Biochemist: How does a small helical protein grip a surface that mixes exposed carboxylates with greasy side chains? Burying the first is costly unless they find partners, while the second need a close fit.

Structural biologist: That is the problem at this site on 3-dehydroquinate dehydratase from Hyphomicrobiales. Every structure and binding effect we discuss is computed, not measured.

Biochemist: The target sequence is: MTRAPAATDDETAFPVAAIVAPKGVDPDALLTGLAGRLSARGLSVVGHVQASGENDAMVLVNVASGAATGISQDLGGASQGCRLDSGALAGVVGPLLAALERRPDLVIVNRFGKDEAEGRGFRTVFEKACELDVPVLTVVREAYLEDWRAMTGSAAHELPADPASLDHWIVGRVPSSAA

The starting binder is: NKRMKQMYENMKKMGYEMEDVDLDDDDAVGKAILKALRKKVKKSKLSKEKKEKYEELLDKAEEYLELAKAGKASERLFLKPLLPILFNDRIANQ

This is the structural model for those sequences.
């Protein structure tokens, strides 16, 4: 950084935000749109967004490459929810941790949810990104909002699910580009 | 404006040993948070290198707490260096 921020800039430059997405709103389209806009400006964006595969399987789409990885196990029938494939998830998390070492301009973590609240899943990505001072944007559903707030000291920015709010948050957290 | 108080209460619920302080005294609350985290870092099974990194983060947070007493830093600035430690499952669940 070529210039030390003023004390009040710290509130606007806090590097962690979550879209608090109500049911019926597609946060993944918002994340995909943001990643595309930043990449078009020459910025490095890493991480994943979520998509649905066959039979409501959870699929992660790499925002840089477009590669899709299934991360849910089909346990048959109407179980209590989608069980994550821990081997597939580890295969996504490891390369993402390696990508963070190059200090991209933004990392997108598709969700902070049950696994992350319990210390698994993408939890280590949040840790590493914060350690490296890489801005983090994620999505939190209402069910895990209390866990998220506990983890972040309620200091993370909570964003409404709209493109202007995401663009506003990004200003001051990523390098200025020819805009 | 009550982010440090909420963090103190959350850490107490998570089983951290928290010094009893006046929760309306922001400086005392911030110091109690740092003390509890330093204790967990020292007792952790993290590598020497990671412990040294986390102690540097705690020192930075303490610096920001002193600035906050002078009205020159926010609660977010105090909490920012703590985020890696707060996200580290091996600290929270030991």
């Amino acid at each position: 950084m070529t210039r030390a921020p003023a004390a009040t800039d710290d509130e606007t430059a806090f590097p962690v935000a979550a879209i608090v997405a109500p049911k019926g709103v597609d946060p993944d389209a918002l994340l995909t749109g943001l990643a595309g806009r930043l990449s078009a400006r020459g910025l490095s964006v890493v991480g994943h967004v979520q998509a649905s595969g066959e039979n409501d399987a959870m699929v992660l789409v790499n925002v840089a490459s477009g590669a899709a990885t299934g991360i849910s196990q089909d346990l048959g029938g109407a179980s209590q929810g989608c069980r994550l494939d821990s081997g597939a998830l580890a295969g996504v998390v490891g390369p993402l941790l390696a990508a963070l070492e190059r200090r991209p301009d933004l990392v997108i973590v598709n969700r902070f949810g049950k696994d992350e609240a319990e210390g698994r899943g993408f939890r280590t990505v949040f840790e590493k990104a914060c350690e490296l001072d890489v801005p983090v944007l994620t999505v939190v559903r209402e069910a895990y909002l209390e866990d998220w707030r506990a983890m972040t000291g309620s200091a993370a920015h909570e964003l409404p699910a709209d493109p202007a709010s995401l663009d506003h948050w990004i200003v001051g957290r990523v390098p200025s580009s020819a805009a | 404006n009550k982010r440090m108080k909420q963090m103190y209460e959350n850490m107490k619920k998570m089983g951290y040993e928290m010094e009893d302080v006046d929760l309306d005294d922001d400086d005392a609350v911030g110091k109690a948070i740092l003390k509890a985290l330093r204790k967990k870092v020292k007792k952790s099974k993290l590598s020497k290198e990671k412990k040294e990194k986390y102690e540097e983060l705690l020192d930075k947070a303490e610096e920001y707490l002193e600035l906050a007493k002078a009205g020159k830093a926010s609660e977010r600035l105090f909490l920012k260096p703590l985020l890696p430690i707060l996200f580290n499952d091996r600290i929270a669940n030991q």

Does alanine in place of binder Lys53, which only grazes target Glu131, improve affinity?

Structural biologist: No, predicted affinity is steady. Alanine makes no lasting contact, so the lysine probably adds little. The start remains the running best.

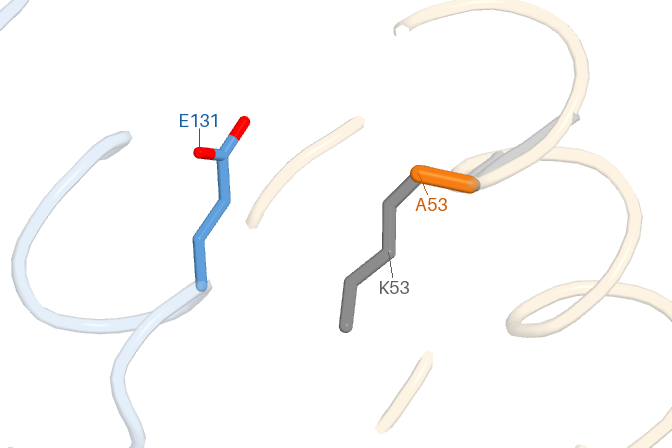
Alanine in place of Lys53, near target Glu131, with old side chains gray, new ones orange and target residues blue throughout the close-ups. Here and below, any dashes link polar atoms that lie close in one sampled model; the text goes by what most predictions agree on, which may be fewer bonds.

Biochemist: Binder Asn88 packs against and hydrogen-bonds to target Glu127. Weaker or stronger with arginine in its place?

Structural biologist: Weaker, as modelled. Arginine forms a salt bridge with Glu127, but the binder loses packing on target Gly153 and Ser154. The longer side chain may disturb its seating.

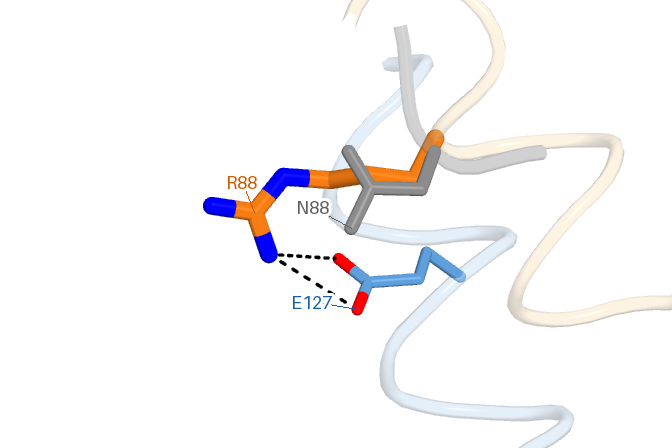
Arginine in place of Asn88, with target Glu127.

Biochemist: Would you expect aspartate in place of binder Glu75, with leucine in place of Pro84, to help? Glu75 has no steady contact; Pro84 rests on target Cys130 and Glu131.

Structural biologist: No, they should hinder engagement severely. The prediction finds no reliable bound arrangement. Leucine may crowd a close-fitting spot, but the substitutions cannot be separated.

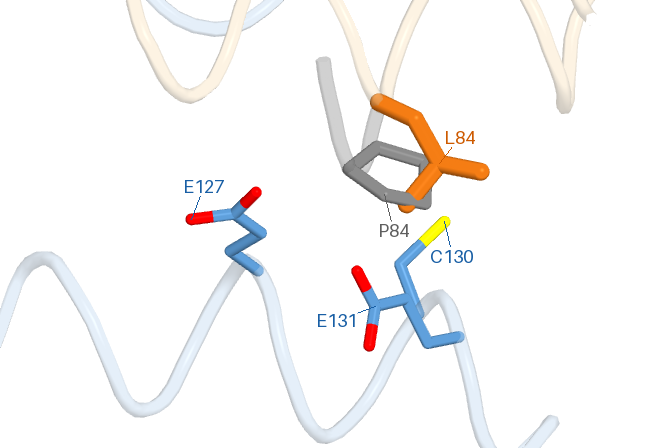
Leucine in place of Pro84, with target Glu127, Cys130 and Glu131.

Biochemist: Binder Lys80 lies on target Phe14 and Pro15 and forms a salt bridge with Asp133. Does glycine in its place do anything?

Structural biologist: Yes, it greatly weakens predicted binding. Glycine hardly reaches Phe14. The likely cost is both packing and charge pairing, and glycine may also loosen the helix.

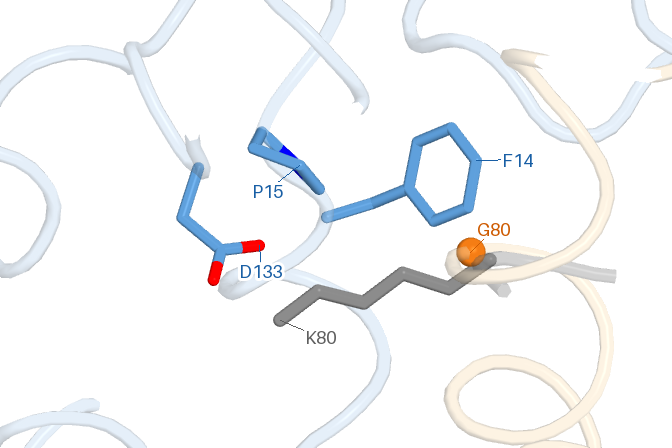
Glycine in place of Lys80, with target Phe14, Pro15 and Asp133.

Biochemist: Next, arginine in place of binder Lys53, at the edge of target Glu131, and glutamine in place of Leu77, which touches target Asp10. True or false: this binds less well than the running best.

Structural biologist: False; it is predicted to bind better and becomes the running best. Arg53 forms a salt bridge with Glu131, and Gln77 packs on target Thr12. Arginine's reach and glutamine's polarity both plausibly suit these surroundings, though neither can claim the credit alone.

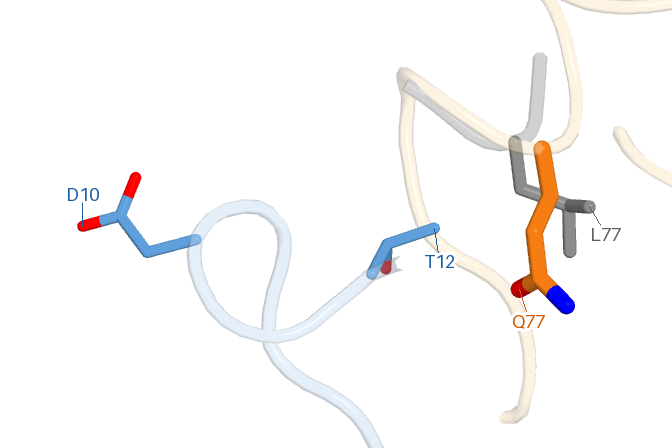
Glutamine in place of Leu77, with target Asp10 and Thr12.

Biochemist: Binder Arg76 packs on target Asp9, Thr12, Phe14 and Ala155, and hydrogen-bonds to the backbones of Asp9 and Ala155. What is the expected effect of asparagine in its place?

Structural biologist: It is expected to diminish binding sharply. Asparagine keeps only Phe14, and binder Arg3 loses its salt bridges to target Asp9 and Asp10. Asparagine seems too short to span these target loops.

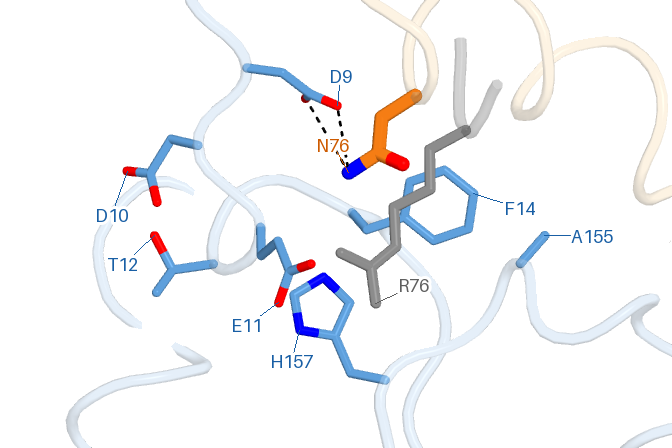
Asparagine in place of Arg76, with target Asp9, Thr12, Phe14 and Ala155.

Biochemist: Binder Ser74 touches target Asp9 and hydrogen-bonds to Thr12. Binder Phe87 nestles among target Phe126, Glu127, Cys130, Trp148, Met151 and Thr152. Does methionine in place of Ser74, with isoleucine in place of Phe87, improve affinity?

Structural biologist: No, predicted affinity drops, and the binder shifts. Methionine loses the hydrogen bond, while isoleucine misses Trp148 and Thr152, perhaps filling the pocket less deeply. Either could matter.

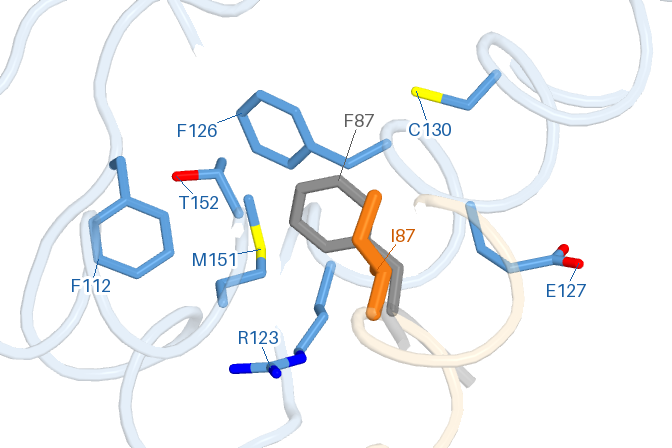
Isoleucine in place of Phe87, with target Phe126, Cys130, Met151 and Thr152.

Biochemist: Binder Glu75 now makes a backbone hydrogen bond to target Asp9, close to its like charge. Binder Leu83 covers target Phe14, Cys130 and Thr152. Weaker or stronger with alanine in place of each?

Structural biologist: Weaker, by prediction. Ala75 makes no steady contact, and Ala83 falls short of Thr152. Lost contacts may outweigh any relief from charge repulsion.

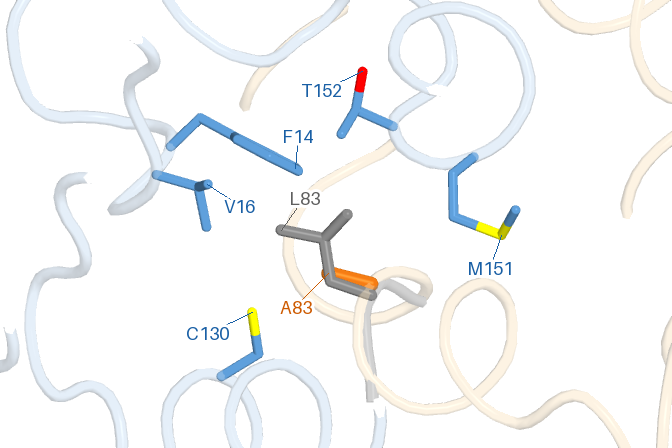
Alanine in place of Leu83, with target Phe14, Cys130 and Thr152.

Biochemist: Binder Arg53 pairs with target Glu131, and Pro84 sits on Cys130 and Glu131. Would you expect glutamate in place of Arg53, with alanine in place of Pro84, to help?

Structural biologist: No, they should hinder engagement badly. Alanine keeps proline's contacts, but the salt bridge disappears. I suspect repulsion between binder Glu53 and target Glu131, though losing proline's shape could contribute.

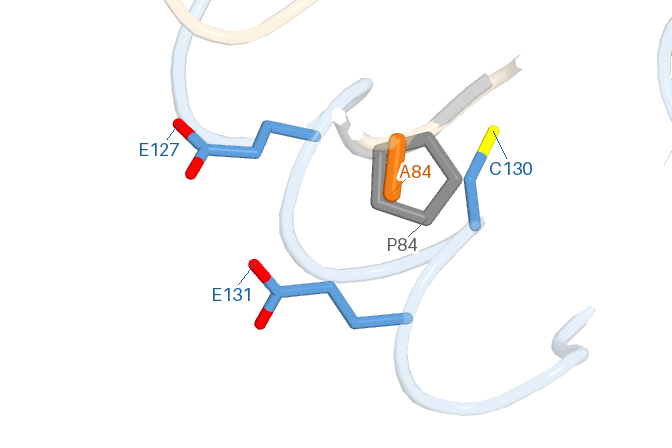
Alanine in place of Pro84, with target Glu127, Cys130 and Glu131.

Biochemist: Does histidine in place of binder Asn10, which touches target Ala150, do anything at all?

Structural biologist: Not really; it is predicted to be neutral. Histidine keeps that contact, suggesting there is room for either side chain. We stay with asparagine.

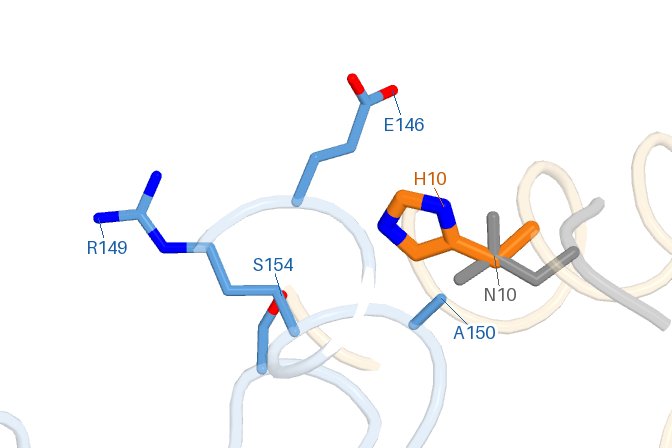
Histidine in place of Asn10, with target Arg149, Ala150 and Ser154.

Biochemist: Binder Asp89 rests against target Gly119. True or false: with proline in its place, the binder falls behind the running best.

Structural biologist: False; modelled binding improves, and this variant becomes the running best. Proline packs on target Arg123 as well as Gly119, and binder Lys13 gains a salt bridge to target Glu146. The ring probably adds nonpolar contact while stiffening the start of a short helix.

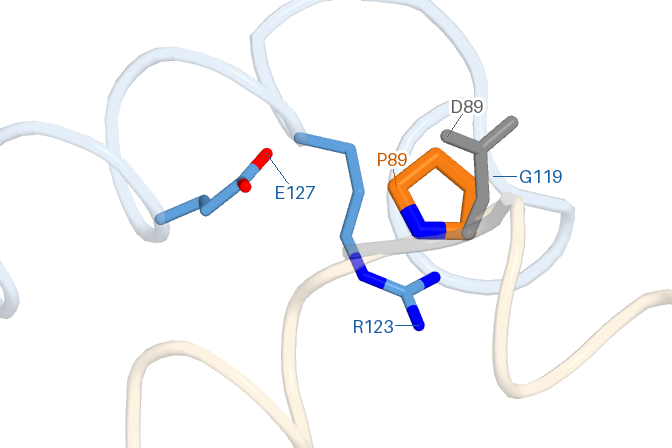
Proline in place of Asp89, with target Gly119, Arg123 and Glu127.

Biochemist: What should we expect from alanine in place of binder Arg53, the partner of target Glu131, plus tyrosine in place of Phe87, which fills the pocket by target Trp148?

Structural biologist: Much diminished binding is expected. The salt bridge goes, and tyrosine loses Trp148, Thr152 and the backbone hydrogen bond to target Arg123. Alanine at 53 is harmless in the starting design, so I suspect the hydroxyl fits poorly, but that is not isolated.

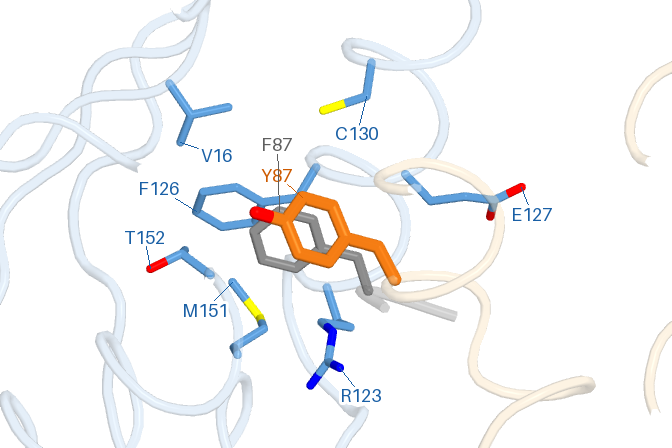
Tyrosine in place of Phe87, with target Arg123, Phe126, Met151 and Thr152.

Biochemist: Does arginine in place of binder Met7, which lies against target Gly153, improve affinity?

Structural biologist: No, computed affinity holds steady. Arginine adds a hydrogen bond to the Gly153 backbone, but contacts at binder Arg3 and Ser74 lapse, perhaps cancelling the gain. Methionine stays.

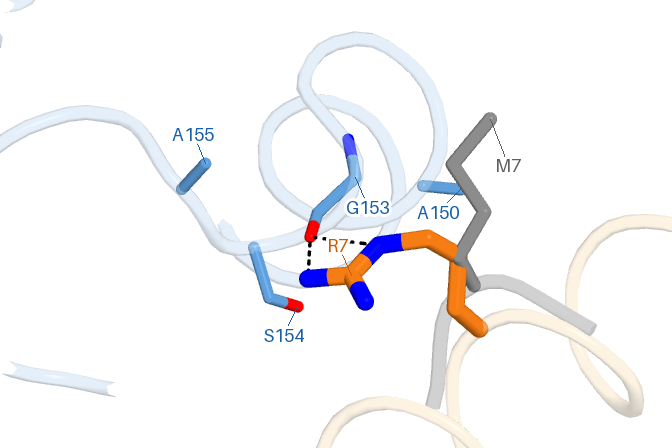
Arginine in place of Met7, with target Gly153, Ser154 and Ala155.

Biochemist: Binder Lys50 forms salt bridges with target Glu127 and Glu131; Arg76 spans target Asp9, Thr12, Phe14 and Ala155. Weaker or stronger with alanine in place of Lys50 and lysine in place of Arg76?

Structural biologist: Predicted weaker. Alanine reaches neither glutamate. Lys76 keeps Phe14 and Ala155 and hydrogen-bonds to target His157, but releases Asp9 and Thr12. Both losses could contribute.

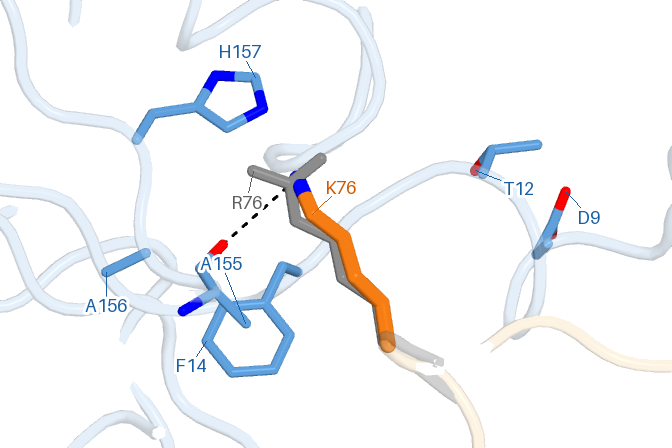
Lysine in place of Arg76, with target Asp9, Thr12, Phe14, Ala155 and His157.

Biochemist: Would you expect leucine in place of binder Lys80, with aspartate in place of Ala92, to help? Lys80 contacts target Phe14, Pro15 and Asp133; Ala92 just brushes target Arg123.

Structural biologist: No, they should hinder engagement. Leucine preserves the packing but cannot pair with Asp133, and Asp92 finds no steady partner. The missing salt bridge is a plausible, unproven cause.

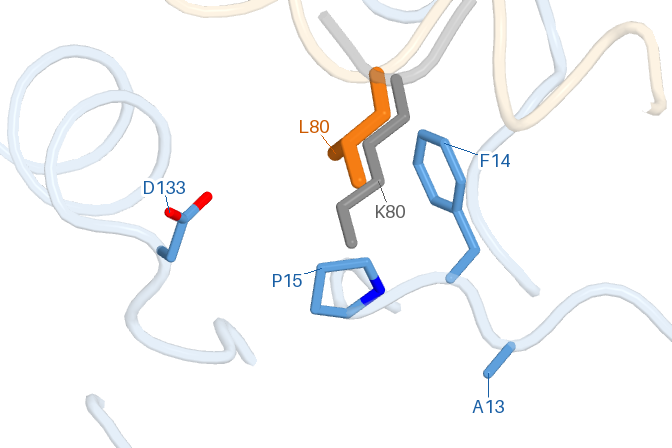
Leucine in place of Lys80, with target Phe14, Pro15 and Asp133.

Biochemist: Binder Lys72 has no steady contact, while Pro89 packs on target Gly119 and Arg123. Does leucine in place of Lys72, with asparagine in place of Pro89, do anything?

Structural biologist: Yes, it weakens predicted binding. Leucine only skims target Pro5. Asparagine loses Arg123, and the salt bridge from binder Lys13 vanishes. That fits a benefit from proline, although the leucine could also matter.

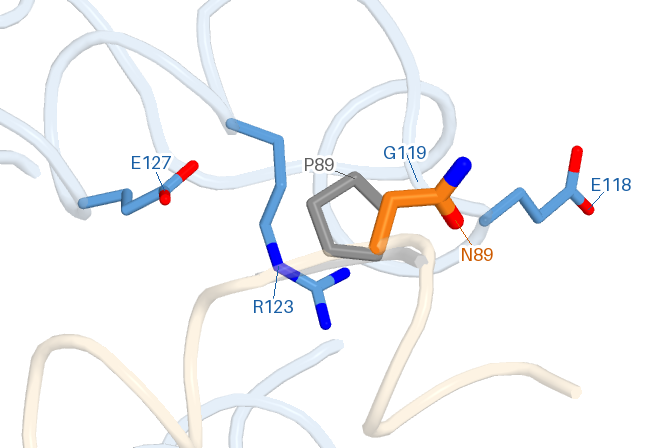
Asparagine in place of Pro89, with target Gly119 and Arg123.

Biochemist: Take phenylalanine in place of binder Lys80, again facing target Phe14, Pro15 and Asp133. True or false: this binds less well than the running best.

Structural biologist: True, far less well in the prediction. The ring packs on Phe14 and Pro15, but the salt bridge is gone, as is the hydrogen bond from binder Asn88 to target Glu127. With glycine and leucine, this suggests that the position needs charge as well as packing.

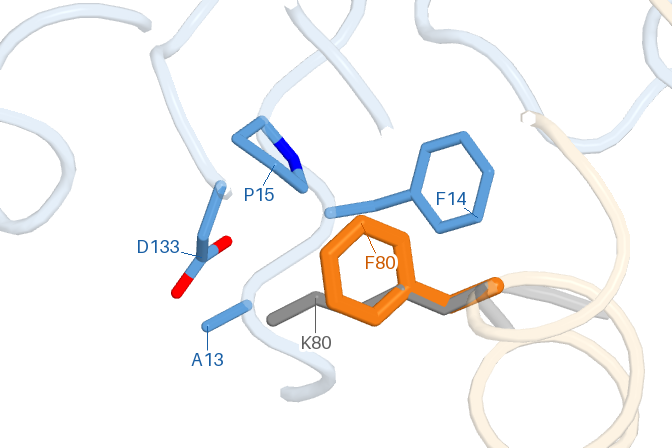
Phenylalanine in place of Lys80, with target Phe14, Pro15 and Asp133.

Biochemist: Binder Leu86 touches target Met151, and its backbone hydrogen-bonds to target Arg123. What is the expected effect of arginine in its place?

Structural biologist: Essentially none is expected. The backbone bond survives, and arginine trades the Met151 packing for a hydrogen bond to the backbone of target Ala150, apparently an even exchange. Leucine stays.

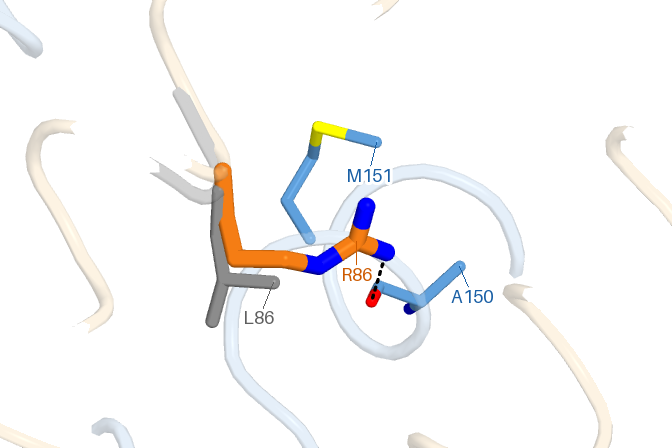
Arginine in place of Leu86, with target Ala150 and Met151.

Biochemist: Which design comes out best overall?

Structural biologist: The one with arginine in place of Lys53, glutamine in place of Leu77 and proline in place of Asp89. It has a confidently modelled interface and is predicted to bind better than the start.

Its sequence is: NKRMKQMYENMKKMGYEMEDVDLDDDDAVGKAILKALRKKVKKSKLSKEKKERYEELLDKAEEYLELAKAGKASERQFLKPLLPILFNPRIANQ

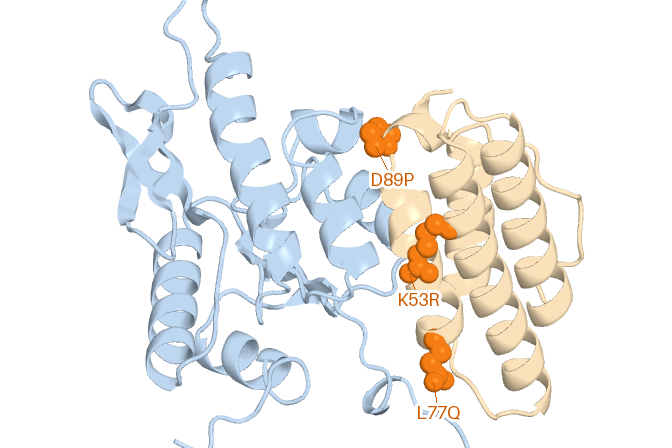
The final complex, with the target pale blue, the binder pale orange and side chains that differ from the start as orange spheres.

Biochemist: So what does this target want from a binder?

Structural biologist: The predictions favor a nonpolar center ringed by long, positive side chains. Binder Phe87 fills the pocket around target Phe126, Trp148 and Met151, with Leu83 and Pro84 packed on target Cys130, though that evidence comes from paired substitutions. The clearest needs are binder Arg76, spanning the target loops, and Lys80, combining packing on target Phe14 with a salt bridge to Asp133. Binder Lys50 and Arg53 complement target Glu127 and Glu131, compact Asn88 hydrogen-bonds to Glu127, and Pro89 suits target Gly119 and Arg123. Binder positions 7, 10 and 86 tolerate the alternatives tried.

The predictions argue against shortening Arg76, uncharging Lys80, reshaping Phe87 or facing the glutamates with another acid. Nor does an added salt bridge guarantee a gain, as arginine at 88 shows.